# Editing a minibinder against a phage gp6-like head-tail connector protein

The target, a phage gp6-like head-tail connector protein from Alphaproteobacteria: MIVPIVSLQQAKDHLCVDFDDDDDLIALYIAAAETGLLQYCRIDAVPSGAEAVFQAAALLVVGDLYGYRETVQTGGTSTPIALTPNVLWLVGPHRMLRV

The starting design, a 93-residue minibinder: SMRRAERLLARLGGSPEAQREVTRAMEEYRAEVQRLSVIIRAGGGGLSPEQLEAFRAQSRRKDRARRRLVRALRRRFPDISHAAIRAIFMALQ

Co-folded model of the target and the binder:
Amino acid sequence: MIVPIVSLQQAKDHLCVDFDDDDDLIALYIAAAETGLLQYCRIDAVPSGAEAVFQAAALLVVGDLYGYRETVQTGGTSTPIALTPNVLWLVGPHRMLRV
Amino acid sequence: SMRRAERLLARLGGSPEAQREVTRAMEEYRAEVQRLSVIIRAGGGGLSPEQLEAFRAQSRRKDRARRRLVRALRRRFPDISHAAIRAIFMALQ
Repeated sequence: MIVPIVSLQQAKDHLCVDFDDDDDLIALYIAAAETGLLQYCRIDAVPSGAEAVFQAAALLVVGDLYGYRETVQTGGTSTPIALTPNVLWLVGPHRMLRV
Repeated sequence: SMRRAERLLARLGGSPEAQREVTRAMEEYRAEVQRLSVIIRAGGGGLSPEQLEAFRAQSRRKDRARRRLVRALRRRFPDISHAAIRAIFMALQ
């Protein structure tokens, strides 16, 4: 279990959502974003001192998932995240290289 | 790239007017993505409180442009698949 770096309220503020109907969906997207970013970087926790950039990256991913919810498969066992160039710029320096 | 997004759009066919309208929305969305890149790169691996506010504001502009593009795509190409929309957006990044 990863420690959340984006709260539900932070995500809702970012998305400009002021109703509760999508809370479970947004929470799913937060988990998917955080898991996907850690898996991409090949790490099991956000590095000390990198919290802000991982938070920004996670918010971008959540924004894309929520904004594309009608165009992206949601539900089921996995939801692909969008590793856009801006996201990769933020977290890429923390990616562990394969040896 | 904008070229790849334009090729994907061309495969959808439709009227020249539909192609022009969606192309304009794609250009607007890509411009907002690029402005977000400028803010992120200016941070040099960190984000000060001022940079975070600029990031949040620009991210909202990008999301508004994305919504306009999705609406244009669905209006002009009502049968467009979810996969095609996603491919266009990934190409515009």

The site on the target was mostly helical. Ala52, Val53, Ala56, Leu59, Leu60, Trp89 and Leu90 offered nonpolar surface, while His14, Asp64 and Asn86 offered polar partners. Tyr68 lay just ahead of a loop carrying Glu70 and Thr71. The binder faced this site with helices 2, 3 and 4.

All structures and changes in binding were computed rather than measured. Every edit was made in the binder, and each design was built from and compared with the best one so far, called the reference.

## Design 1: asparagine in place of Leu47

Leu47, in a binder loop, only grazed target Ala52 and Ala56. With asparagine there, the modelled complex seemed more loosely bound, and the edit was dropped. No reliable pose emerged, but a polar amide may have suited this nonpolar patch poorly.

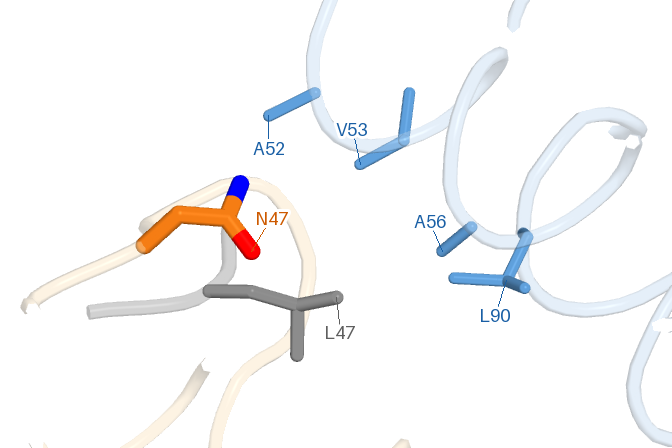
Asparagine (orange) in place of Leu47 (gray), with target Ala52, Val53, Ala56 and Leu90 in blue. Here and below, any dashes link polar atoms that lie close in one sampled model; the text goes by what most predictions agree on, which may be fewer bonds.

## Design 2: isoleucine in place of both Gly45 and Lys62

Loop residue Gly45 brushed target Val53, and Lys62 on helix 3 formed a salt bridge with target Asp64. Swapped into the reference, the isoleucines greatly impaired predicted binding and were discarded. The binder could not be placed with confidence. Losing the charge pair or restricting a flexible loop could each have been responsible.

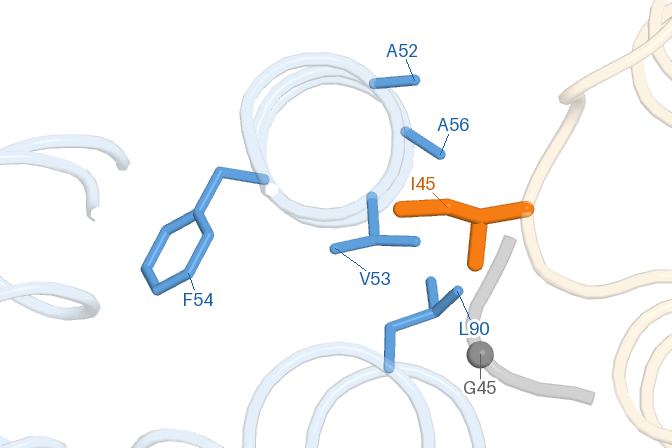
Isoleucine in place of Gly45, overlaid on the reference pose near target Ala52, Val53 and Phe54.

## Design 3: lysine in place of Arg41, threonine in place of Arg60

Arg41 on helix 2 rested against target Trp89, and Arg60 on helix 3 against target Cys16. Predicted affinity stayed about level, so the reference stood. Lys41 kept the tryptophan contact, probably through its similarly long aliphatic stem. Thr60 had no steady partner, while binder Leu47 gained contact with target Val53.

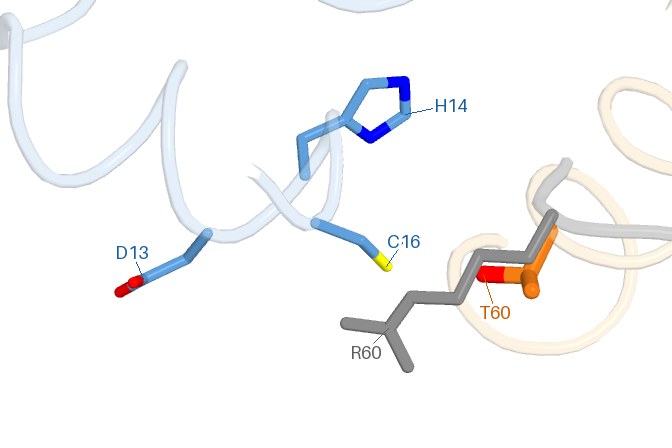
Threonine in place of Arg60, with target Asp13, His14 and Cys16.

## Design 4: valine in place of Phe55

Phe55 on helix 3 lay against target Ala56 and Leu60. The computed change in binding was negligible, and valine was not kept. It only skimmed target Leu60, suggesting that the full ring was dispensable here.

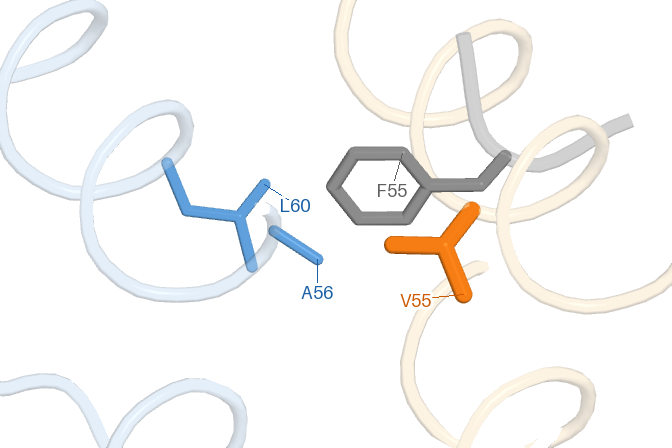
Valine in place of Phe55, with target Ala56 and Leu60.

## Design 5: phenylalanine in place of Leu52

Leu52 on helix 3 had no consistent target contact. With phenylalanine, the modelled complex seemed far more tightly bound, and this design became the reference. The ring packed against target Ala52, Gln55, Ala56 and Leu59, and binder Ser59 gained a hydrogen bond to target His14. The larger side chain probably buried surface that leucine could not reach.

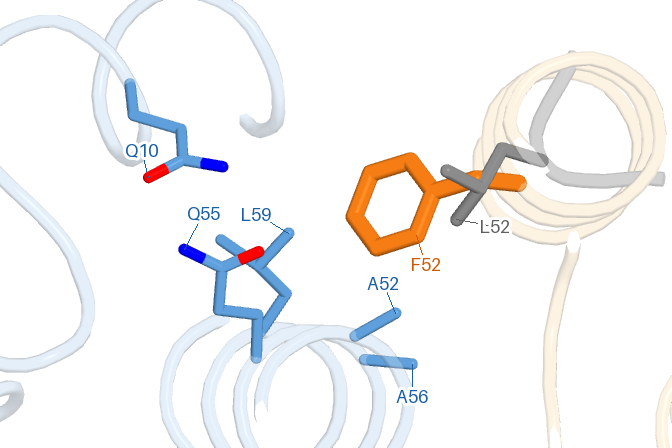
Phenylalanine in place of Leu52, with target Ala52, Gln55, Ala56 and Leu59.

## Design 6: asparagine in place of Ile40, threonine in place of Ser59

Ile40 on helix 2 nestled against target Asn86, Trp89 and Leu90, while Ser59 on helix 3 hydrogen-bonded to target His14. Together the edits sharply impaired predicted binding, and neither was retained. The pose was uncertain. Putting an amide into a largely hydrophobic contact was a plausible cause, although threonine may have contributed.

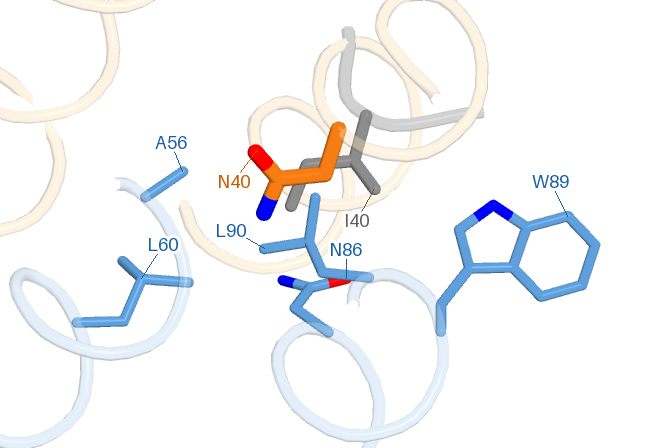
Asparagine in place of Ile40, overlaid on the reference pose near target Asn86, Trp89 and Leu90.

## Design 7: tyrosine in place of Ile40, methionine in place of Phe55

Binder Ile40 met target Asn86, Trp89 and Leu90, and binder Phe55 met target Ala56 and Leu60. Predicted affinity fell steeply, leaving the reference unchanged. There was no dependable pose to inspect. Since position 55 had tolerated valine, suspicion fell on tyrosine, perhaps too bulky for the space isoleucine filled.

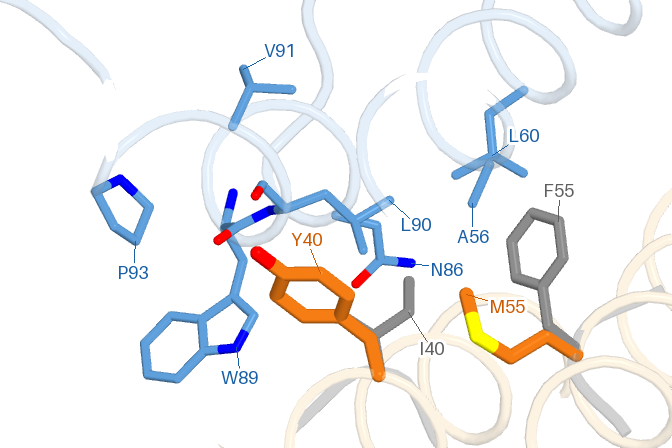
Tyrosine in place of Ile40 and methionine in place of Phe55, overlaid on the reference pose near target Leu60, Trp89 and Leu90.

## Design 8: tyrosine in place of Arg60, tryptophan in place of Phe89

Binder Arg60 touched target Cys16, and Phe89 on helix 4 touched target Asp64 and Tyr68. Computed binding showed little change, and the pair was set aside. Both new rings kept those contacts, and tryptophan added target Ala82 and Thr84. Binder Ser59 lost its hydrogen bond, possibly offsetting the extra packing.

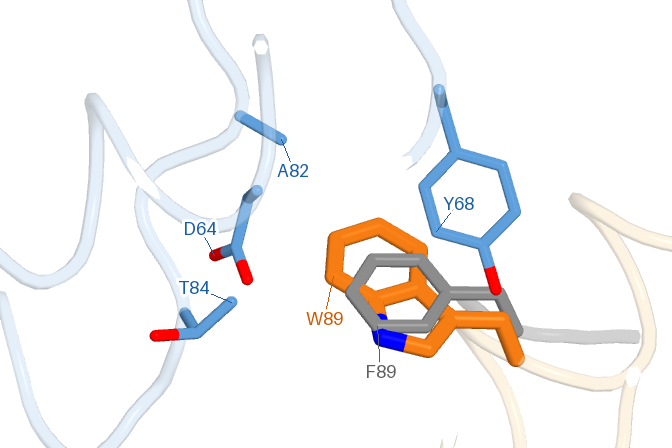
Tryptophan in place of Phe89, with target Asp64, Tyr68, Ala82 and Thr84.

## Design 9: histidine in place of Arg66, isoleucine in place of Arg86

Arg66 on helix 3 lay against target Gly67 and Tyr68, hydrogen-bonding to the glycine backbone. Arg86 on helix 4 grazed target Thr71, Thr79 and Pro80. With both edits, the modelled complex seemed more tightly bound, and both were carried forward.

His66 kept the packing without the hydrogen bond, and Ile86 settled against target Tyr68. Binder His82 also reached that tyrosine and gained a hydrogen bond to target Thr71. Better burial of the tyrosine may explain the gain, though neither edit was tested alone.

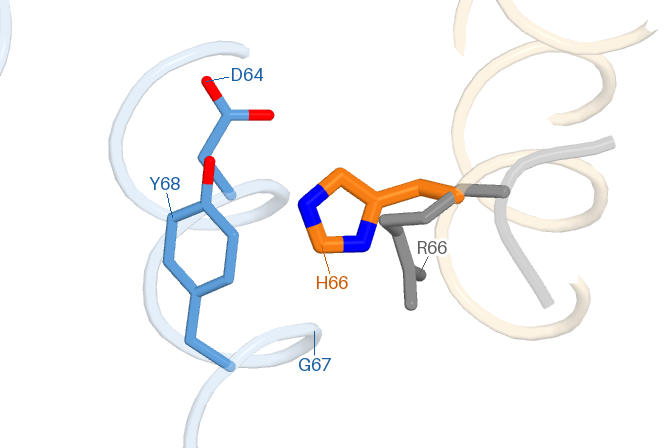
Histidine in place of Arg66, with target Asp64, Gly67 and Tyr68.

## Design 10: tyrosine in place of Phe89

Binder Phe89 now leaned on target Tyr68. Swapped into the reference, tyrosine impaired predicted binding and was dropped. It kept that contact, added packing against target Asp64 and Thr84, and hydrogen-bonded to the aspartate, while binder Arg74 lost its packing against target Glu70. The new bond may not have repaid the cost of stripping water from the hydroxyl.

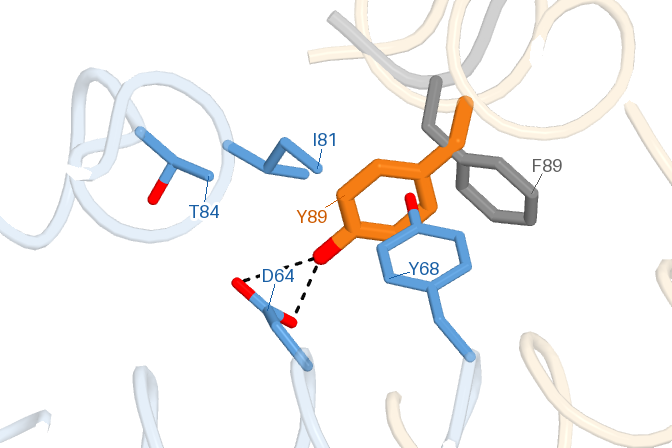
Tyrosine in place of Phe89, with target Asp64, Tyr68 and Thr84.

## Design 11: asparagine in place of Ile85

Ile85 on helix 4 contacted target Tyr68 and Thr71. Predicted affinity was essentially flat, so isoleucine stayed. Asn85 traded that packing for a backbone hydrogen bond with the tyrosine. Binder His82 lost packing against target Thr71, but binder Phe89 reached target Asp64 and Thr84, perhaps compensating.

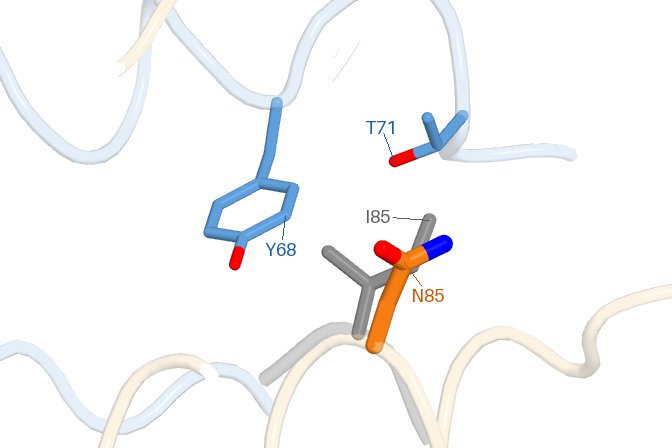
Asparagine in place of Ile85, with target Tyr68 and Thr71.

## Design 12: valine in place of Lys62, tyrosine in place of His82

Binder Lys62 paired with target Asp64. His82 on helix 4 touched target Tyr68, Thr71 and Val72, hydrogen-bonding to the threonine. Computed binding showed a large decrease, and both edits were discarded. No trustworthy pose resulted. As in design 2, removing the salt bridge was a likely cause, though not an isolated one.

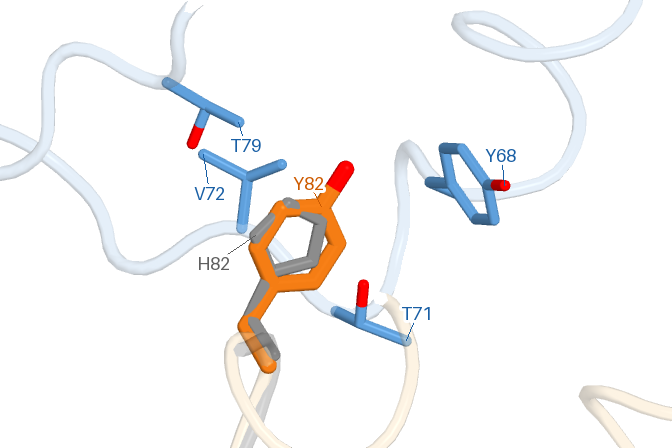
Tyrosine in place of His82, overlaid on the reference pose near target Tyr68, Thr71 and Val72.

## Design 13: arginine in place of Ser37, proline in place of His82

Ser37 on helix 2 hydrogen-bonded to target Asn86, and binder His82 engaged target Tyr68, Thr71 and Val72. With these edits, the modelled complex seemed more loosely bound, so the reference held.

Arg37 merely brushed target Pro85 and Asn86, and Pro82 touched only target Thr71. Elsewhere, the binder gained packing at Arg60 and His66 and lost some at Phe52. The two missing hydrogen bonds, or proline's constraint on the backbone, could account for the decline.

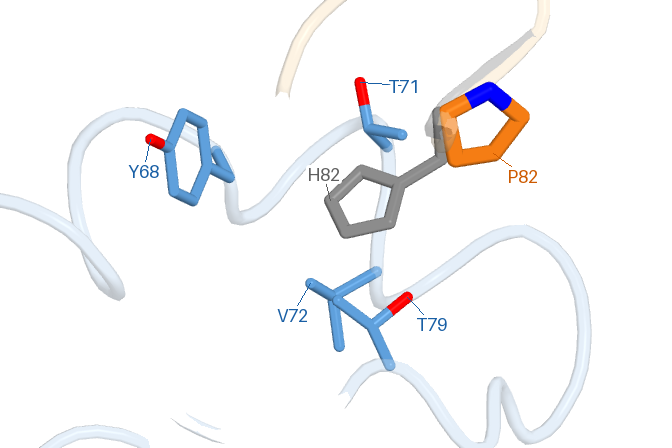
Proline in place of His82, with target Tyr68, Thr71 and Val72.

## Design 14: tyrosine in place of Lys62

Binder Lys62, the salt-bridge partner of target Asp64, was edited alone here. Tyrosine severely impaired predicted binding and was not kept. The pose was again unresolved. Three uncharged replacements had now fared alike, and this single edit was the clearest sign that the charge pair probably mattered.

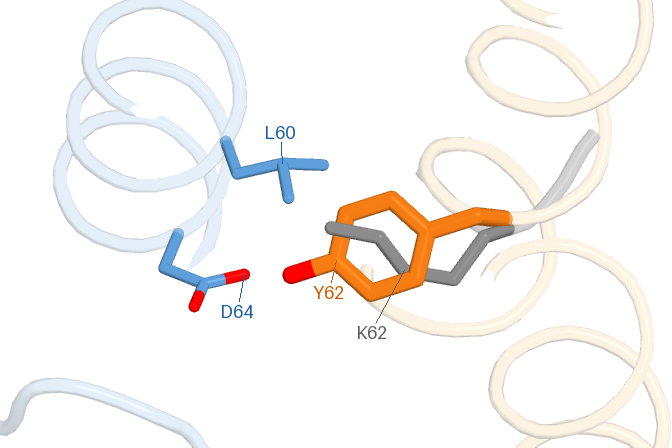
Tyrosine in place of Lys62, overlaid on the reference pose near target Leu60 and Asp64.

## Design 15: lysine in place of Glu6

Glu6 on helix 1 made no lasting target contact. Predicted affinity hardly moved, and the reference remained. Lysine also found no partner, presumably being too distant for its charge to matter. Binder His66 gained contact with target Asp64, while binder Ile85 lost contact with target Tyr68.

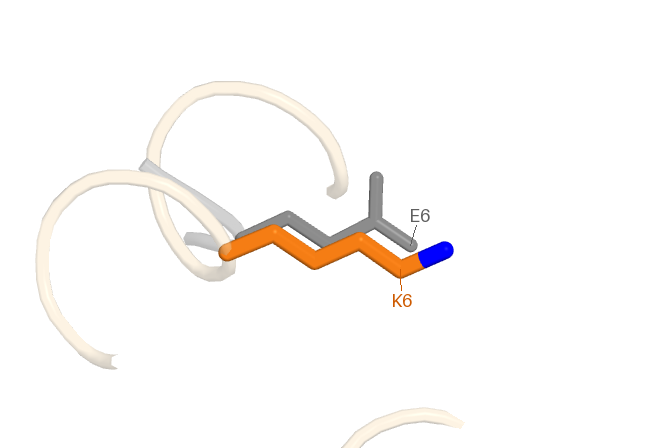
Lysine in place of Glu6, with no target residue close enough to draw.

## Design 16: lysine in place of Arg60, histidine in place of Arg74

Binder Arg60 hydrogen-bonded to the backbone of target Asp13. Arg74 on helix 3 lay against target Glu70 and Thr71, forming a salt bridge with the glutamate. Computed binding was about unchanged, and neither edit was adopted. Lys60 met target His14 and Cys16, while His74 retained only target Thr71, suggesting that this salt bridge was expendable.

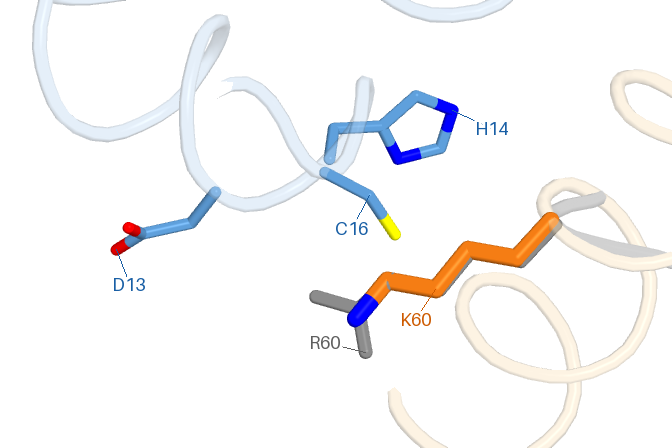
Lysine in place of Arg60, with target Asp13, His14 and Cys16.

## Design 17: leucine in place of Arg56, asparagine in place of Asp63

On helix 3, Arg56 grazed target Asp13 and His14, and Asp63 sat near the likewise negative target Asp64. With both edits, the modelled complex seemed more tightly bound, and this design became the reference.

Leu56 lightly touched target His14 and Leu59, and Asn63 hydrogen-bonded to that histidine. Binder Arg60 and His82 each lost a hydrogen bond, and binder Arg74 lost packing against target Glu70. Exchanging charge repulsion for a hydrogen bond plausibly outweighed those losses, although leucine's share could not be separated.

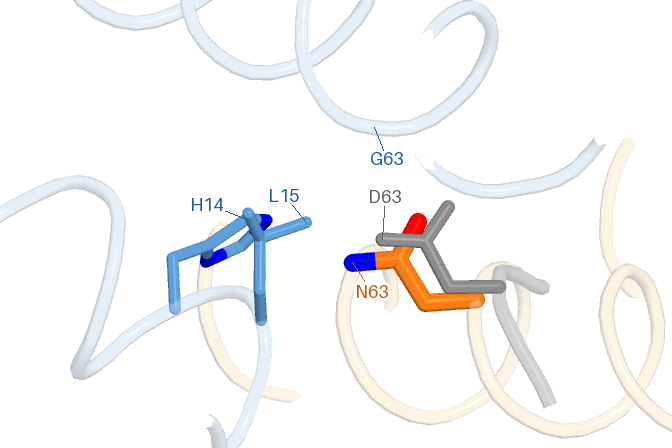
Asparagine in place of Asp63, with target His14, Leu15 and Gly63.

## Design 18: alanine in place of Ser59

Binder Ser59 hydrogen-bonded to target His14. Swapped into the reference, alanine did not appreciably alter predicted binding, so serine stayed. Ala59 made only glancing contact with target His14 and Leu60. The hydroxyl seemed optional, perhaps because binder Asn63 also served that histidine.

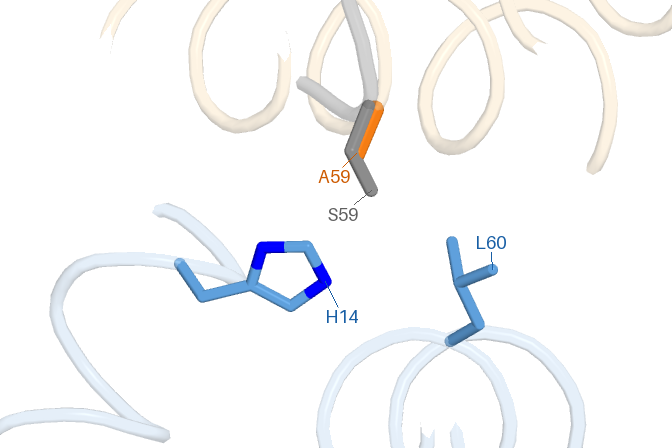
Alanine in place of Ser59, with target His14 and Leu60.

## Design 19: lysine in place of Arg74

Binder Arg74 now hydrogen-bonded to the backbone of target Tyr68 and Arg69. Predicted affinity stayed roughly level, and arginine was retained. Lysine bonded to the backbone of target Glu70 and rested against target Thr71, apparently a comparable way to hold the loop.

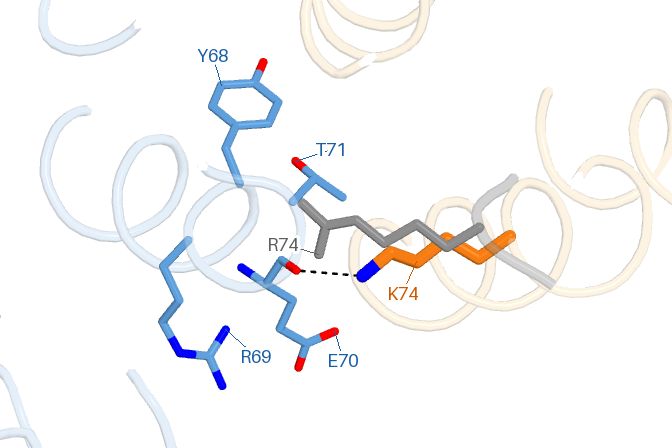
Lysine in place of Arg74, with target Tyr68, Arg69, Glu70 and Thr71.

## The final design and the target's preferences

Design 17 was the best overall, predicted to bind far better than the start. It carried the edited residues Phe52, Leu56, Asn63, His66 and Ile86.

Its sequence: SMRRAERLLARLGGSPEAQREVTRAMEEYRAEVQRLSVIIRAGGGGLSPEQFEAFLAQSRRKNRAHRRLVRALRRRFPDISHAAIIAIFMALQ

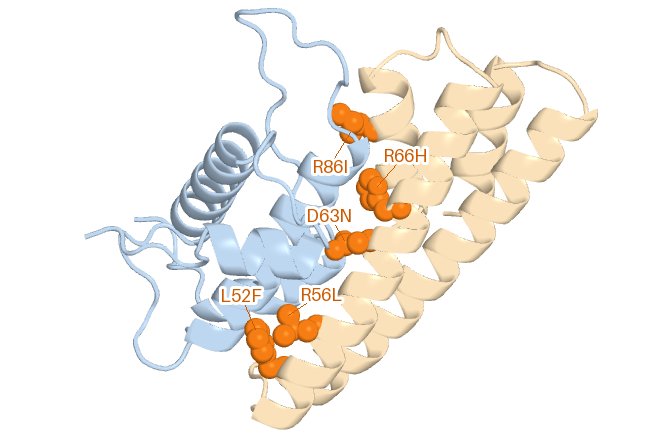
The whole final complex, with the target pale blue, the binder pale orange and side chains that differ from the start as orange spheres.

The predictions favored a binder with an aromatic ring at position 52 to cover the patch around target Ala56, and a positive lysine at 62 to pair with target Asp64. Single edits supported both. Paired edits pointed less firmly to an aliphatic side chain at 40, a neutral hydrogen-bonding one at 63 alongside Leu56, and His66 with Ile86 around target Tyr68. They also favored keeping binder Ser37 and His82, whereas positions 6, 41, 55, 59, 60, 74 and 85 each tolerated at least one replacement.

The predictions argued against uncharged residues at binder position 62, asparagine at 47 and tyrosine at 89, where phenylalanine sufficed. More tentatively, they disfavored a polar or bulky residue at 40 and a negative charge at 63, close to target Asp64.